Biochemist: The target is a response regulatory domain-containing protein from Cytophagales.

Target sequence: MSDAKKILVGEDSSIIINLTKNVLAFENYQMKAARNGKQVLELLEKEDFDLILMDISMPVMDGVECLQHIRNLPDPVKSKLPVIAISGNIRNYTPEEFRKLGFNDFIQKPLDYDKVLATVKKFLS

Starting antibody Fv, numbered sequentially along its heavy (H:) and light (L:) chains: VH: EVQLVQSGAEVKKPGESLKISCKGSGYELTPYLSGWVRQMPGKGLEWMGLIFPFGYYLEYSPSFQGQVTISADKSITTAYLQWSSLKASDTAMYYCAREDVENSEYHWSWGQGTLVTVSS VL: DIVMTQTPLSSPVTLGQPASISCRSSQSLDDDDLFKALSWLQQRPGQPPRLLIYEASRRQSGVPDRFSGSGAGTDFTLKISRVEAEDVGVYYCMQYLQNPYTFGGGTKVEIK

This is the structural model for those sequences.
């Protein structure tokens, strides 16, 4: 009965979107991408997801602002989704600081796709 | 902007091994995808494969699978293309290209090319 | 493999006049209506390739605005509104939707 898990990815780079899609497909995860935080919110309104990978540095609406909107959604299933930050600014943030912002975990850039898969599996059981 | 410097031109005989390099200079500490492209004399461009040195992702175009090895050093500043046994048909210009995954302003940078000549 | 077909093979152009280069793919390059996985490269004589356009229509930083890209699905066009002497070279389209990435055969732009 359990269908493939579906991951929403907030990422502006088309090459990274396609690379990430290929990597996630090795584990039979489905993926949909959003190019900014506003698109993340629009997709969450229309579709169901099991996890969000979200680059903090996105145009239009960054990942921190996007997370705040997600956590304030009236649907508790969506507002409590696992949201994993992707950040290049590790010097400015500890793991505890990301959790205080409301993220469930983080992946420091540069992306290590083995670490990406391990983190996704941790939150998807 | 990252400047890519490739190793110098090579003249080799069939059966010899070769490893050519592509080193980033400037602010090369940012994450990147590194690709290799072949251009045979008088011909167009052919994608050979890519590596993400900051992870475990390595992908070859099928026609180059098993023909070359794409790698990067531990410092992740240099990518390599290597042959265990060169053929005359490997005579070509080889370009590296890099996509900076964190810089939305510049998507690809190209090295100057490495001419490889394989003849008896 | 996605086959990329470029036309024309050669485009001799009078200085200051427009040039138009066509690229056709064997399958759609639209990725979930999010973007079009098509780039345009320029290779000047004796030089490495240089990225001009990505996502079919977005100019790389530092590329003059006389270069524009358009298209969707399987049909894409690069236009040079006013060809300058420095635009002489070979132009390639490239798809990056799926492995292997593939190039068109190239279009040589030259001043007649």
């Amino acid at each position: 009965m359990s269908d493939a898990k579906k991951i929403l990815v907030g990422e502006d780079s088309s090459i990274i979107i396609n690379l990430t899609k290929n990597v996630l497909a090795f584990e039979n995860y489905q993926m949909k991408a959003a190019r900014n935080g506003k698109q993340v919110l629009e997709l969450l309104e229309k579709e169901d997801f099991d996890l969000i990978l979200m680059d903090i540095s996105m145009p239009v609406m960054d990942g921190v602002e996007c997370l705040q909107h997600i956590r304030n959604l009236p649907d508790p299933v969506k507002s409590k989704l696992p949201v994993i930050a992707i950040s290049g600014n590790i010097r400015n943030y500890t793991p505890e600081e990301f959790r205080k912002l409301g993220f469930n975990d983080f992946i420091q850039k540069p992306l290590d796709y083995d670490k990406v898969l391990a983190t996704v599996k941790k939150f998807l059981s | 902007e990252v400047q890519l410097v490739q190793s110098g031109a090579e003249v080799k005989k069939p059966g010899e091994s070769l490893k050519i390099s592509c080193k980033g200079s400037g602010y090369e500490l940012t994450p990147y995808l590194s690709g290799w492209v072949r251009q045979m004399p008088g011909k167009g461009l052919e994608w050979m494969g890519l590596i993400f040195p900051f992870g475990y992702y390595l992908e070859y175009s099928p026609s180059f699978q098993g023909q070359v090895t794409i790698s990067a050093d531990k410092s992740i500043t240099t990518a390599y293309l290597q042959w265990s046994s060169l053929k005359a048909s490997d005579t070509a210009m080889y370009y590296c290209a890099r996509e900076d995954v964190e810089n939305s302003e510049y998507h690809w940078s190209w090295g100057q090319g490495t001419l490889v000549t394989v003849s008896s | 493999d996605i086959v990329m077909t470029q036309t024309p093979l050669s485009s001799p152009v009078t200085l200051g006049q427009p040039a138009s280069i066509s690229c056709r793919s064997s399958q759609s390059l639209d990725d979930d209506d999010l973007f079009k996985a098509l780039s345009w490269l320029q290779q000047r004589p004796g030089q490495p390739p240089r990225l001009l356009i990505y996502e079919a229509s977005r100019r790389q930083s530092g590329v003059p605005d006389r270069f524009s890209g358009s298209g969707a699905g399987t049909d894409f066009t690069l236009k040079i509104s006013r060809v300058e002497a420095e635009d002489v070279g070979v132009y390639y389209c490239m798809q990056y939707l799926q492995n292997p990435y593939t190039f068109g055969g190239g279009t040589k732009v030259e001043i007649k």

Every structure and every verdict on binding here comes from prediction rather than measurement.

What do H:E102Q and L:E55Y do in the first trial?

Structural biologist: H:Glu102 rests against target Lys109, while L:Glu55 hydrogen-bonds to Ser14 and forms a salt bridge with Arg35. Predicted affinity decreases sharply. No reliable pose emerges, but losing acids beside basic target residues is a plausible cause.

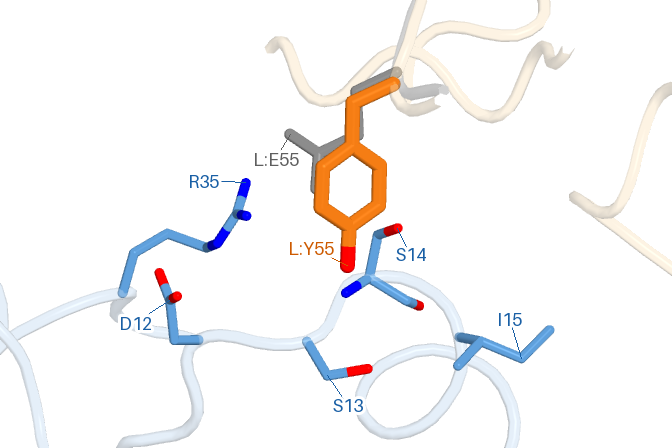
L:E55Y near Ser14 and Arg35, with the old side chain gray, the new one orange and target residues blue. In every panel, a dashed line is a polar contact in that particular model; only those that persist from model to model count as bonds in the text.

Biochemist: What about L:L97Y with L:Y101W?

Structural biologist: L:Leu97 grazes target Asn18, and L:Tyr101 has no consistent contact. The pair is predicted to be beneficial and is carried forward. L:Tyr97 still grazes Asn18, and L:Trp101 just reaches Ile15. Larger aromatics may fill space better, though such light contacts explain little.

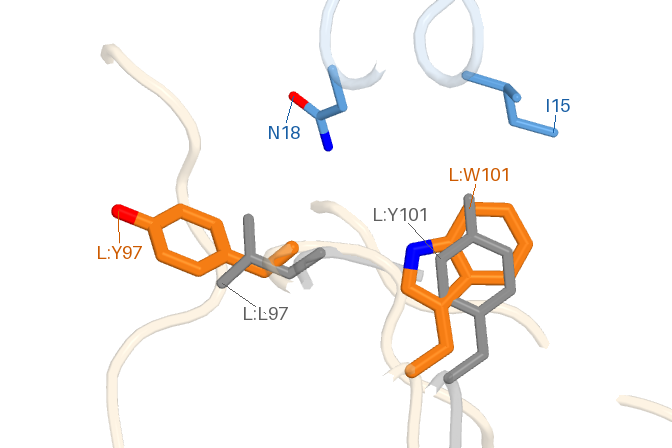
L:L97Y and L:Y101W beside target Ile15 and Asn18.

Biochemist: And adding H:F54G and L:E55Q to that design?

Structural biologist: H:Phe54 lies against target Pro110, and L:Glu55 engages Ser14 and Arg35. These substitutions are predicted to destabilize the complex greatly. Glycine probably forfeits the ring's packing, and glutamine cannot form a salt bridge.

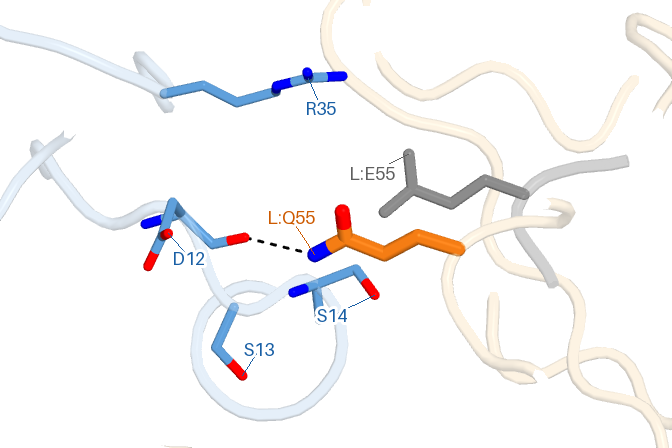
L:E55Q beside target Ser14 and Arg35.

Biochemist: How do H:L33D and H:F52L fare?

Structural biologist: H:Leu33 brushes target Ile15, while H:Phe52 sits against Leu111 and Tyr113. Predicted affinity decreases. The pose is uncertain, but an added charge and a lost ring may both suit this hydrophobic surface poorly.

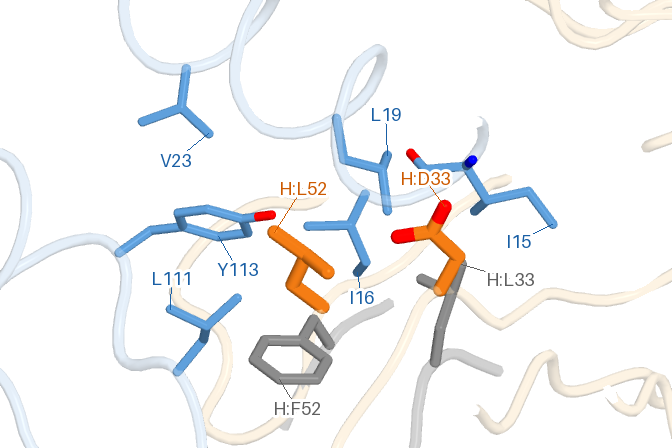
H:L33D and H:F52L near target Ile15, Leu111 and Tyr113.

Biochemist: What about H:F52H with H:G55D?

Structural biologist: H:Phe52 contacts target Leu111 and Tyr113, and H:Gly55 skims Asp112, Tyr113 and Asp114. The combination is predicted to be very damaging. Histidine is more polar than phenylalanine, and the target's two aspartates may repel the new one.

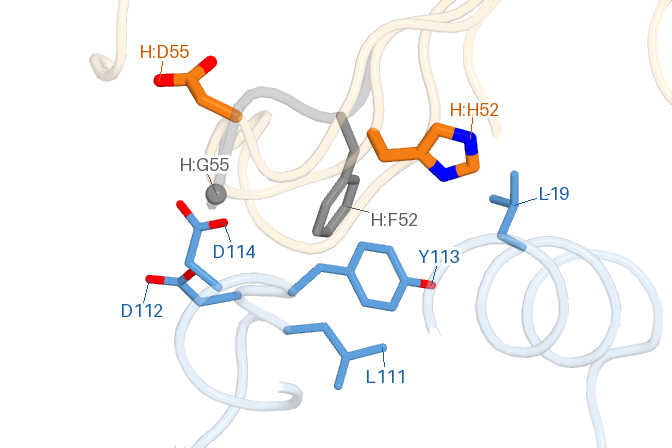
H:F52H and H:G55D beside target Leu111 through Asp114.

Biochemist: And H:Y57N, H:E102M and L:R58K together?

Structural biologist: H:Tyr57 covers target Leu19 and Val23. H:Glu102 meets Lys109 and Pro110 and hydrogen-bonds to the Leu111 backbone, while L:Arg58 sits near the similarly charged Arg35. The trio is predicted to be deleterious. It probably sacrifices packing and a hydrogen bond, while lysine leaves the like charges in place.

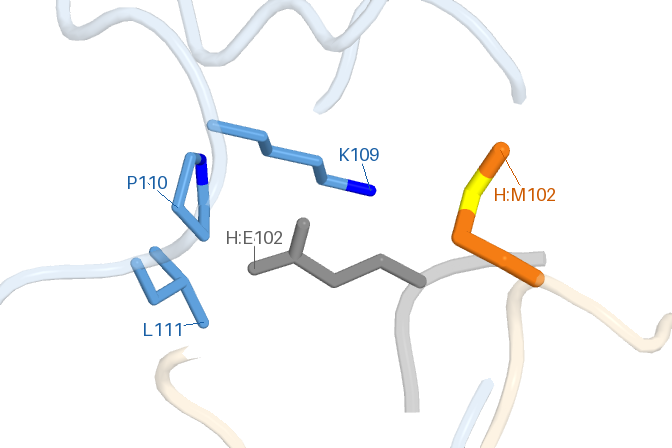
H:E102M beside target Lys109, Pro110 and Leu111.

Biochemist: What happens with H:E99K and H:E102D?

Structural biologist: H:Glu99 touches target Ile15, and H:Glu102 spans Lys109 to Leu111. Here predicted affinity decreases. H:Lys99 still touches Ile15, but H:Asp102 keeps only Lys109, perhaps being too short for the backbone hydrogen bond. The charge reversal may also contribute.

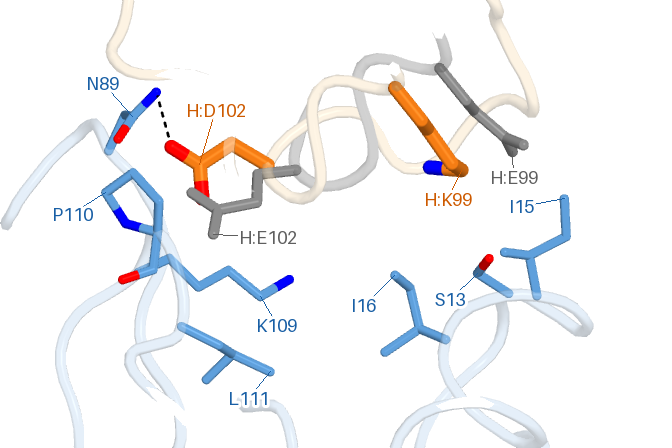
H:E99K and H:E102D near target Ile15, Lys109 and Leu111.

Biochemist: And H:G55D paired with L:D32S?

Structural biologist: H:Gly55 lies lightly along target Asp112 to Asp114, and L:Asp32 grazes Met31 and Lys32. A large decrease in affinity is predicted. Both trials containing H:G55D fare badly, suggesting repulsion or crowding, although neither isolates it.

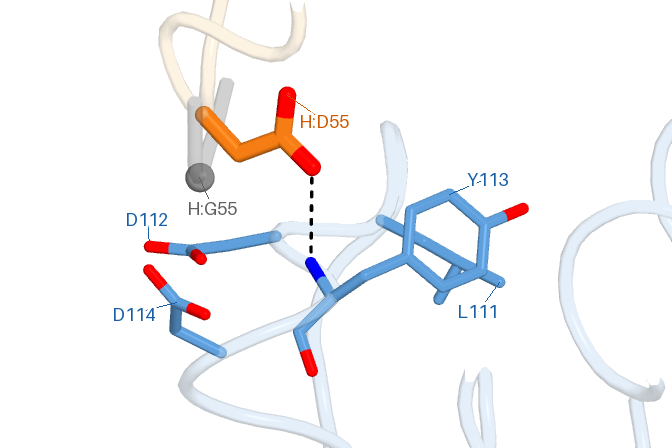
H:G55D beside target Asp112, Tyr113 and Asp114.

Biochemist: How about H:E59D with H:E102I?

Structural biologist: H:Glu59 just reaches target Phe26, while H:Glu102 lies along Lys109 to Leu111. This is predicted to be strongly deleterious. One possible reason is that isoleucine's side chain can neither complement lysine's charge nor accept a hydrogen bond.

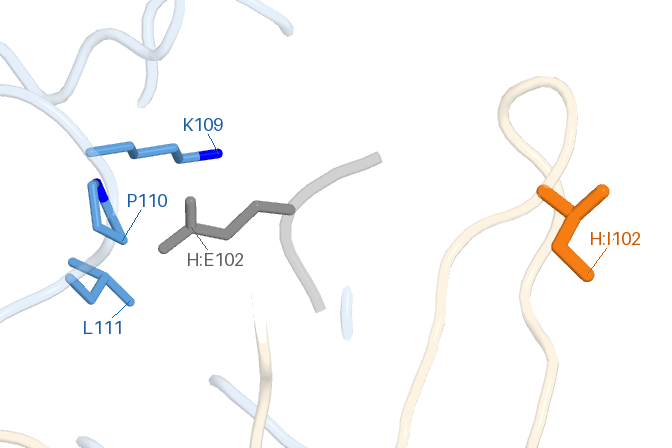
H:E102I beside target Lys109, Pro110 and Leu111.

Biochemist: What do H:P31Y and H:L33S do?

Structural biologist: H:Pro31 rests on target Pro110, and H:Leu33 brushes Ile15. They are predicted to destabilize the complex severely. With no dependable pose, I can only suggest that tyrosine is too bulky or that serine gives up hydrophobic cover.

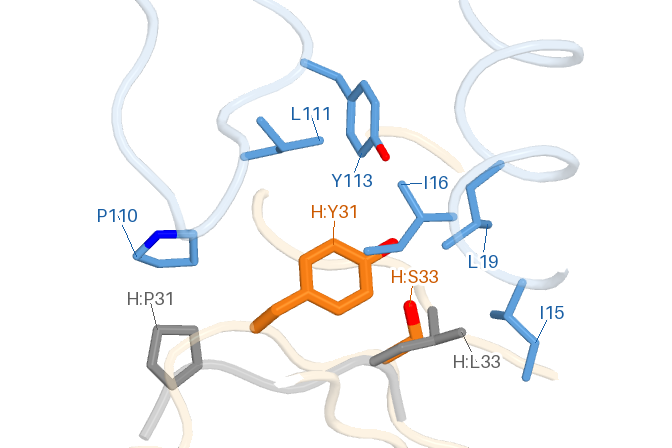
H:P31Y and H:L33S near target Ile15, Leu19 and Pro110.

Biochemist: And L:E55D with L:Y96F?

Structural biologist: Both original residues hydrogen-bond to target Ser14. L:Glu55 also pairs with Arg35, while L:Tyr96 contacts Ile15 and bonds through its backbone to Asn18. Predicted affinity decreases steeply. Although conservative, the substitutions shorten an acid and remove a hydroxyl, so Ser14 may need precisely placed partners.

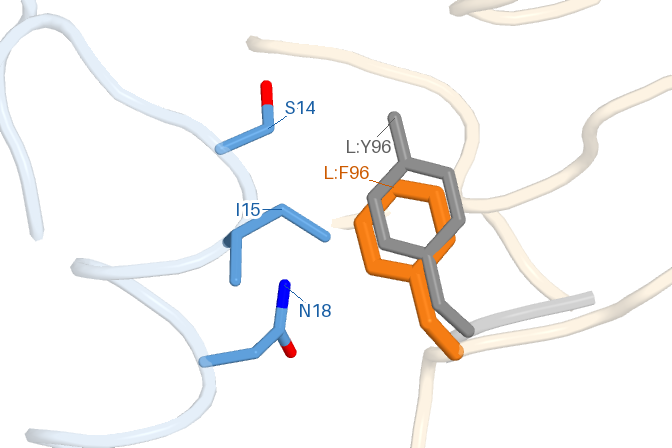
L:Y96F beside target Ser14, Ile15 and Asn18.

Biochemist: What about H:F54N, H:Y57L and L:K36G?

Structural biologist: H:Phe54 covers target Pro110, H:Tyr57 covers Leu19 and Val23, and L:Lys36 has no persistent contact. The set is predicted to be highly damaging. Losing two aromatic rings probably weakens packing, and glycine may loosen its loop.

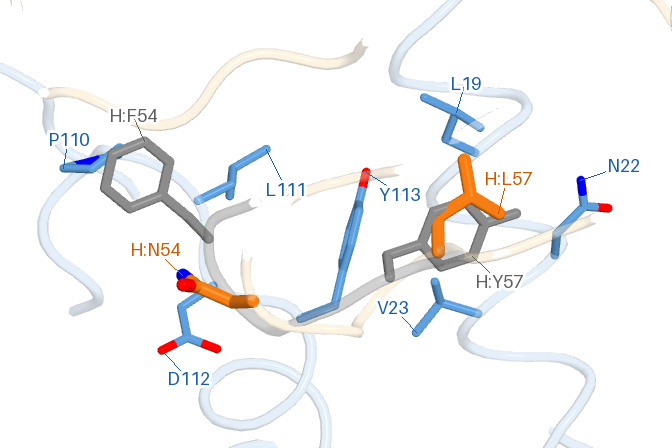
H:F54N and H:Y57L near target Leu19, Val23 and Pro110.

Biochemist: And L:F35P with the reversion L:Y97L?

Structural biologist: L:Phe35 presses against target Ser14 and Ile17, and L:Tyr97 grazes Asn18. Predicted affinity decreases greatly. Proline removes an aromatic face and may distort the loop, while the reversion undoes part of an earlier favorable pair.

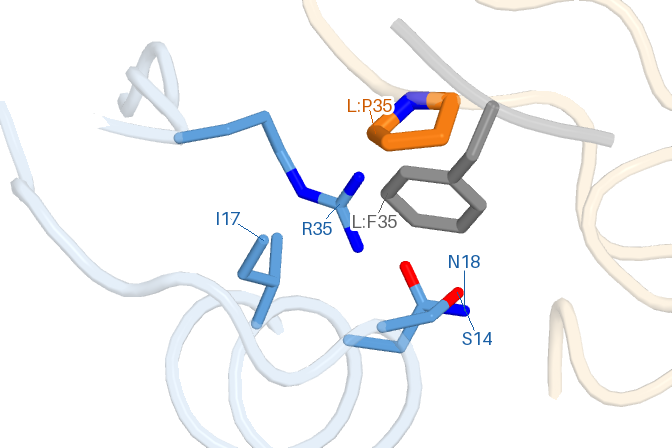
L:F35P beside target Ser14, Ile17 and Asn18.

Biochemist: How do H:P31D and L:D33F fare?

Structural biologist: H:Pro31 rests on target Pro110, while L:Asp33 has no regular target partner. Predicted affinity increases greatly, making this the best design so far. H:Asp31 keeps the Pro110 contact, and L:Phe33 settles against Ile17, Lys21 and Met31. That added nonpolar packing is a likely contributor, though neither substitution is tested alone.

Elsewhere, backbone hydrogen bonds form from H:Gly55 to Tyr113 and from L:Asp32 to Ala33, while the salt bridge between L:Asp31 and Lys21 disappears.

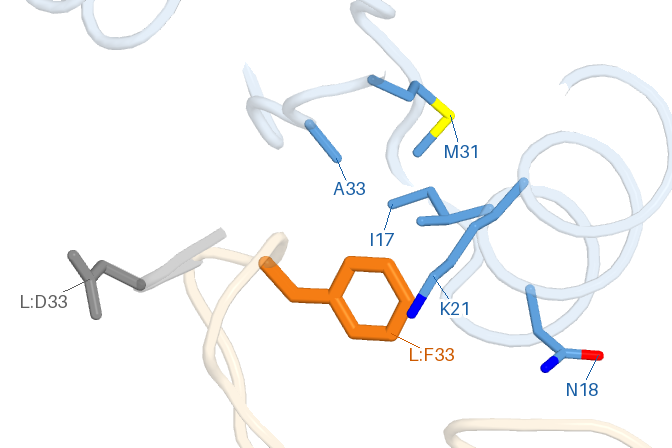
L:D33F beside target Ile17, Lys21 and Met31.

Biochemist: What about adding H:T30N, H:G55R and L:Y96S to that?

Structural biologist: H:Thr30 skims target Pro110, H:Gly55 bonds to the Tyr113 backbone, and L:Tyr96 engages Ser14, Ile15 and Asn18. The trio is predicted to be severely deleterious. Serine probably loses the tyrosine's packing. Variants with either charge replacing H:Gly55 fare badly, hinting that space there is tight.

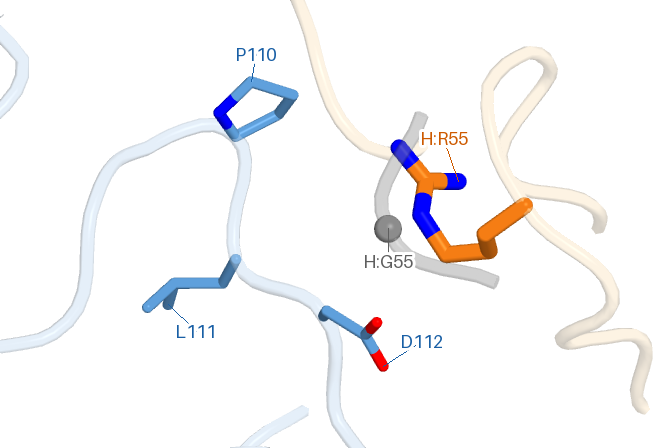
H:G55R near target Pro110, Leu111 and Asp112.

Biochemist: And H:Y56S, H:E99I and H:Y106Q?

Structural biologist: H:Tyr56 leans on target Asp112, H:Glu99 touches Ile15, and H:Tyr106 makes no lasting contact. Together the substitutions are predicted to stabilize the complex, and all are kept. H:Ser56 hydrogen-bonds to Asp112 and contacts Asp114. H:Gln106 hydrogen-bonds to Ser14 and meets Ile15, which H:Ile99 only brushes. The new polar contacts may outweigh losses elsewhere, including the bond between L:Asn99 and Asn22.

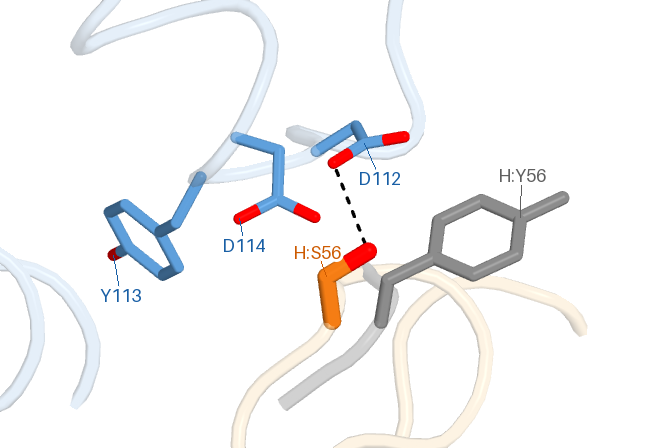
H:Y56S beside target Asp112, Tyr113 and Asp114.

Biochemist: Which design is best overall?

Structural biologist: The one carrying H:P31D, H:Y56S, H:E99I, H:Y106Q, L:D33F, L:L97Y and L:Y101W. Its interface is confidently modelled, and its predicted affinity is far above the starting design's.

Final sequence: VH: EVQLVQSGAEVKKPGESLKISCKGSGYELTDYLSGWVRQMPGKGLEWMGLIFPFGSYLEYSPSFQGQVTISADKSITTAYLQWSSLKASDTAMYYCARIDVENSEQHWSWGQGTLVTVSS VL: DIVMTQTPLSSPVTLGQPASISCRSSQSLDDDFLFKALSWLQQRPGQPPRLLIYEASRRQSGVPDRFSGSGAGTDFTLKISRVEAEDVGVYYCMQYYQNPWTFGGGTKVEIK

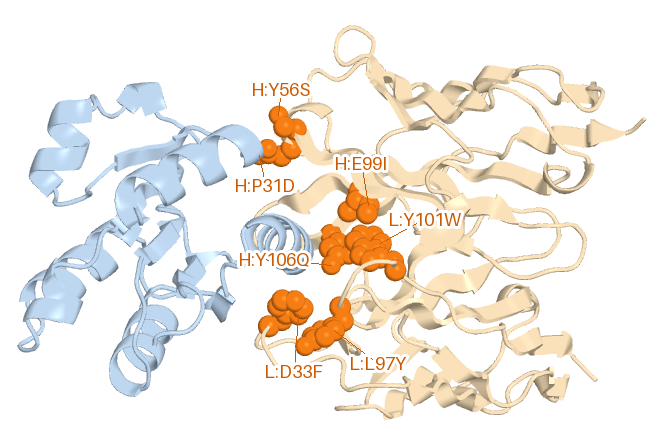
The final complex, with the target pale blue, the binder pale orange and side chains differing from the start as orange spheres.

Biochemist: So what does this target want from a binder?

Structural biologist: Substitutions always come in groups here, so individual preferences are inferred. Along the target helix from Ser14 to Val23, the predictions favor aromatic or hydrophobic cover from L:Phe33, L:Phe35, L:Tyr96, L:Trp101, H:Leu33 and H:Tyr57. They also favor hydrogen bonds to Ser14 from L:Tyr96, H:Gln106 and L:Glu55, whose long acidic side chain pairs with Arg35.

From target Pro110 to Asp114, they favor rings at H:Phe52 and H:Phe54, a close backbone approach at H:Gly55 and a small hydrogen-bonding side chain at H:Ser56.

They argue against stripping those rings, making H:Leu33 polar, putting a charge in place of H:Gly55, or shortening or neutralizing L:Glu55. Keeping H:Glu102 also looks safer, although it is not a prominent contact in the final model.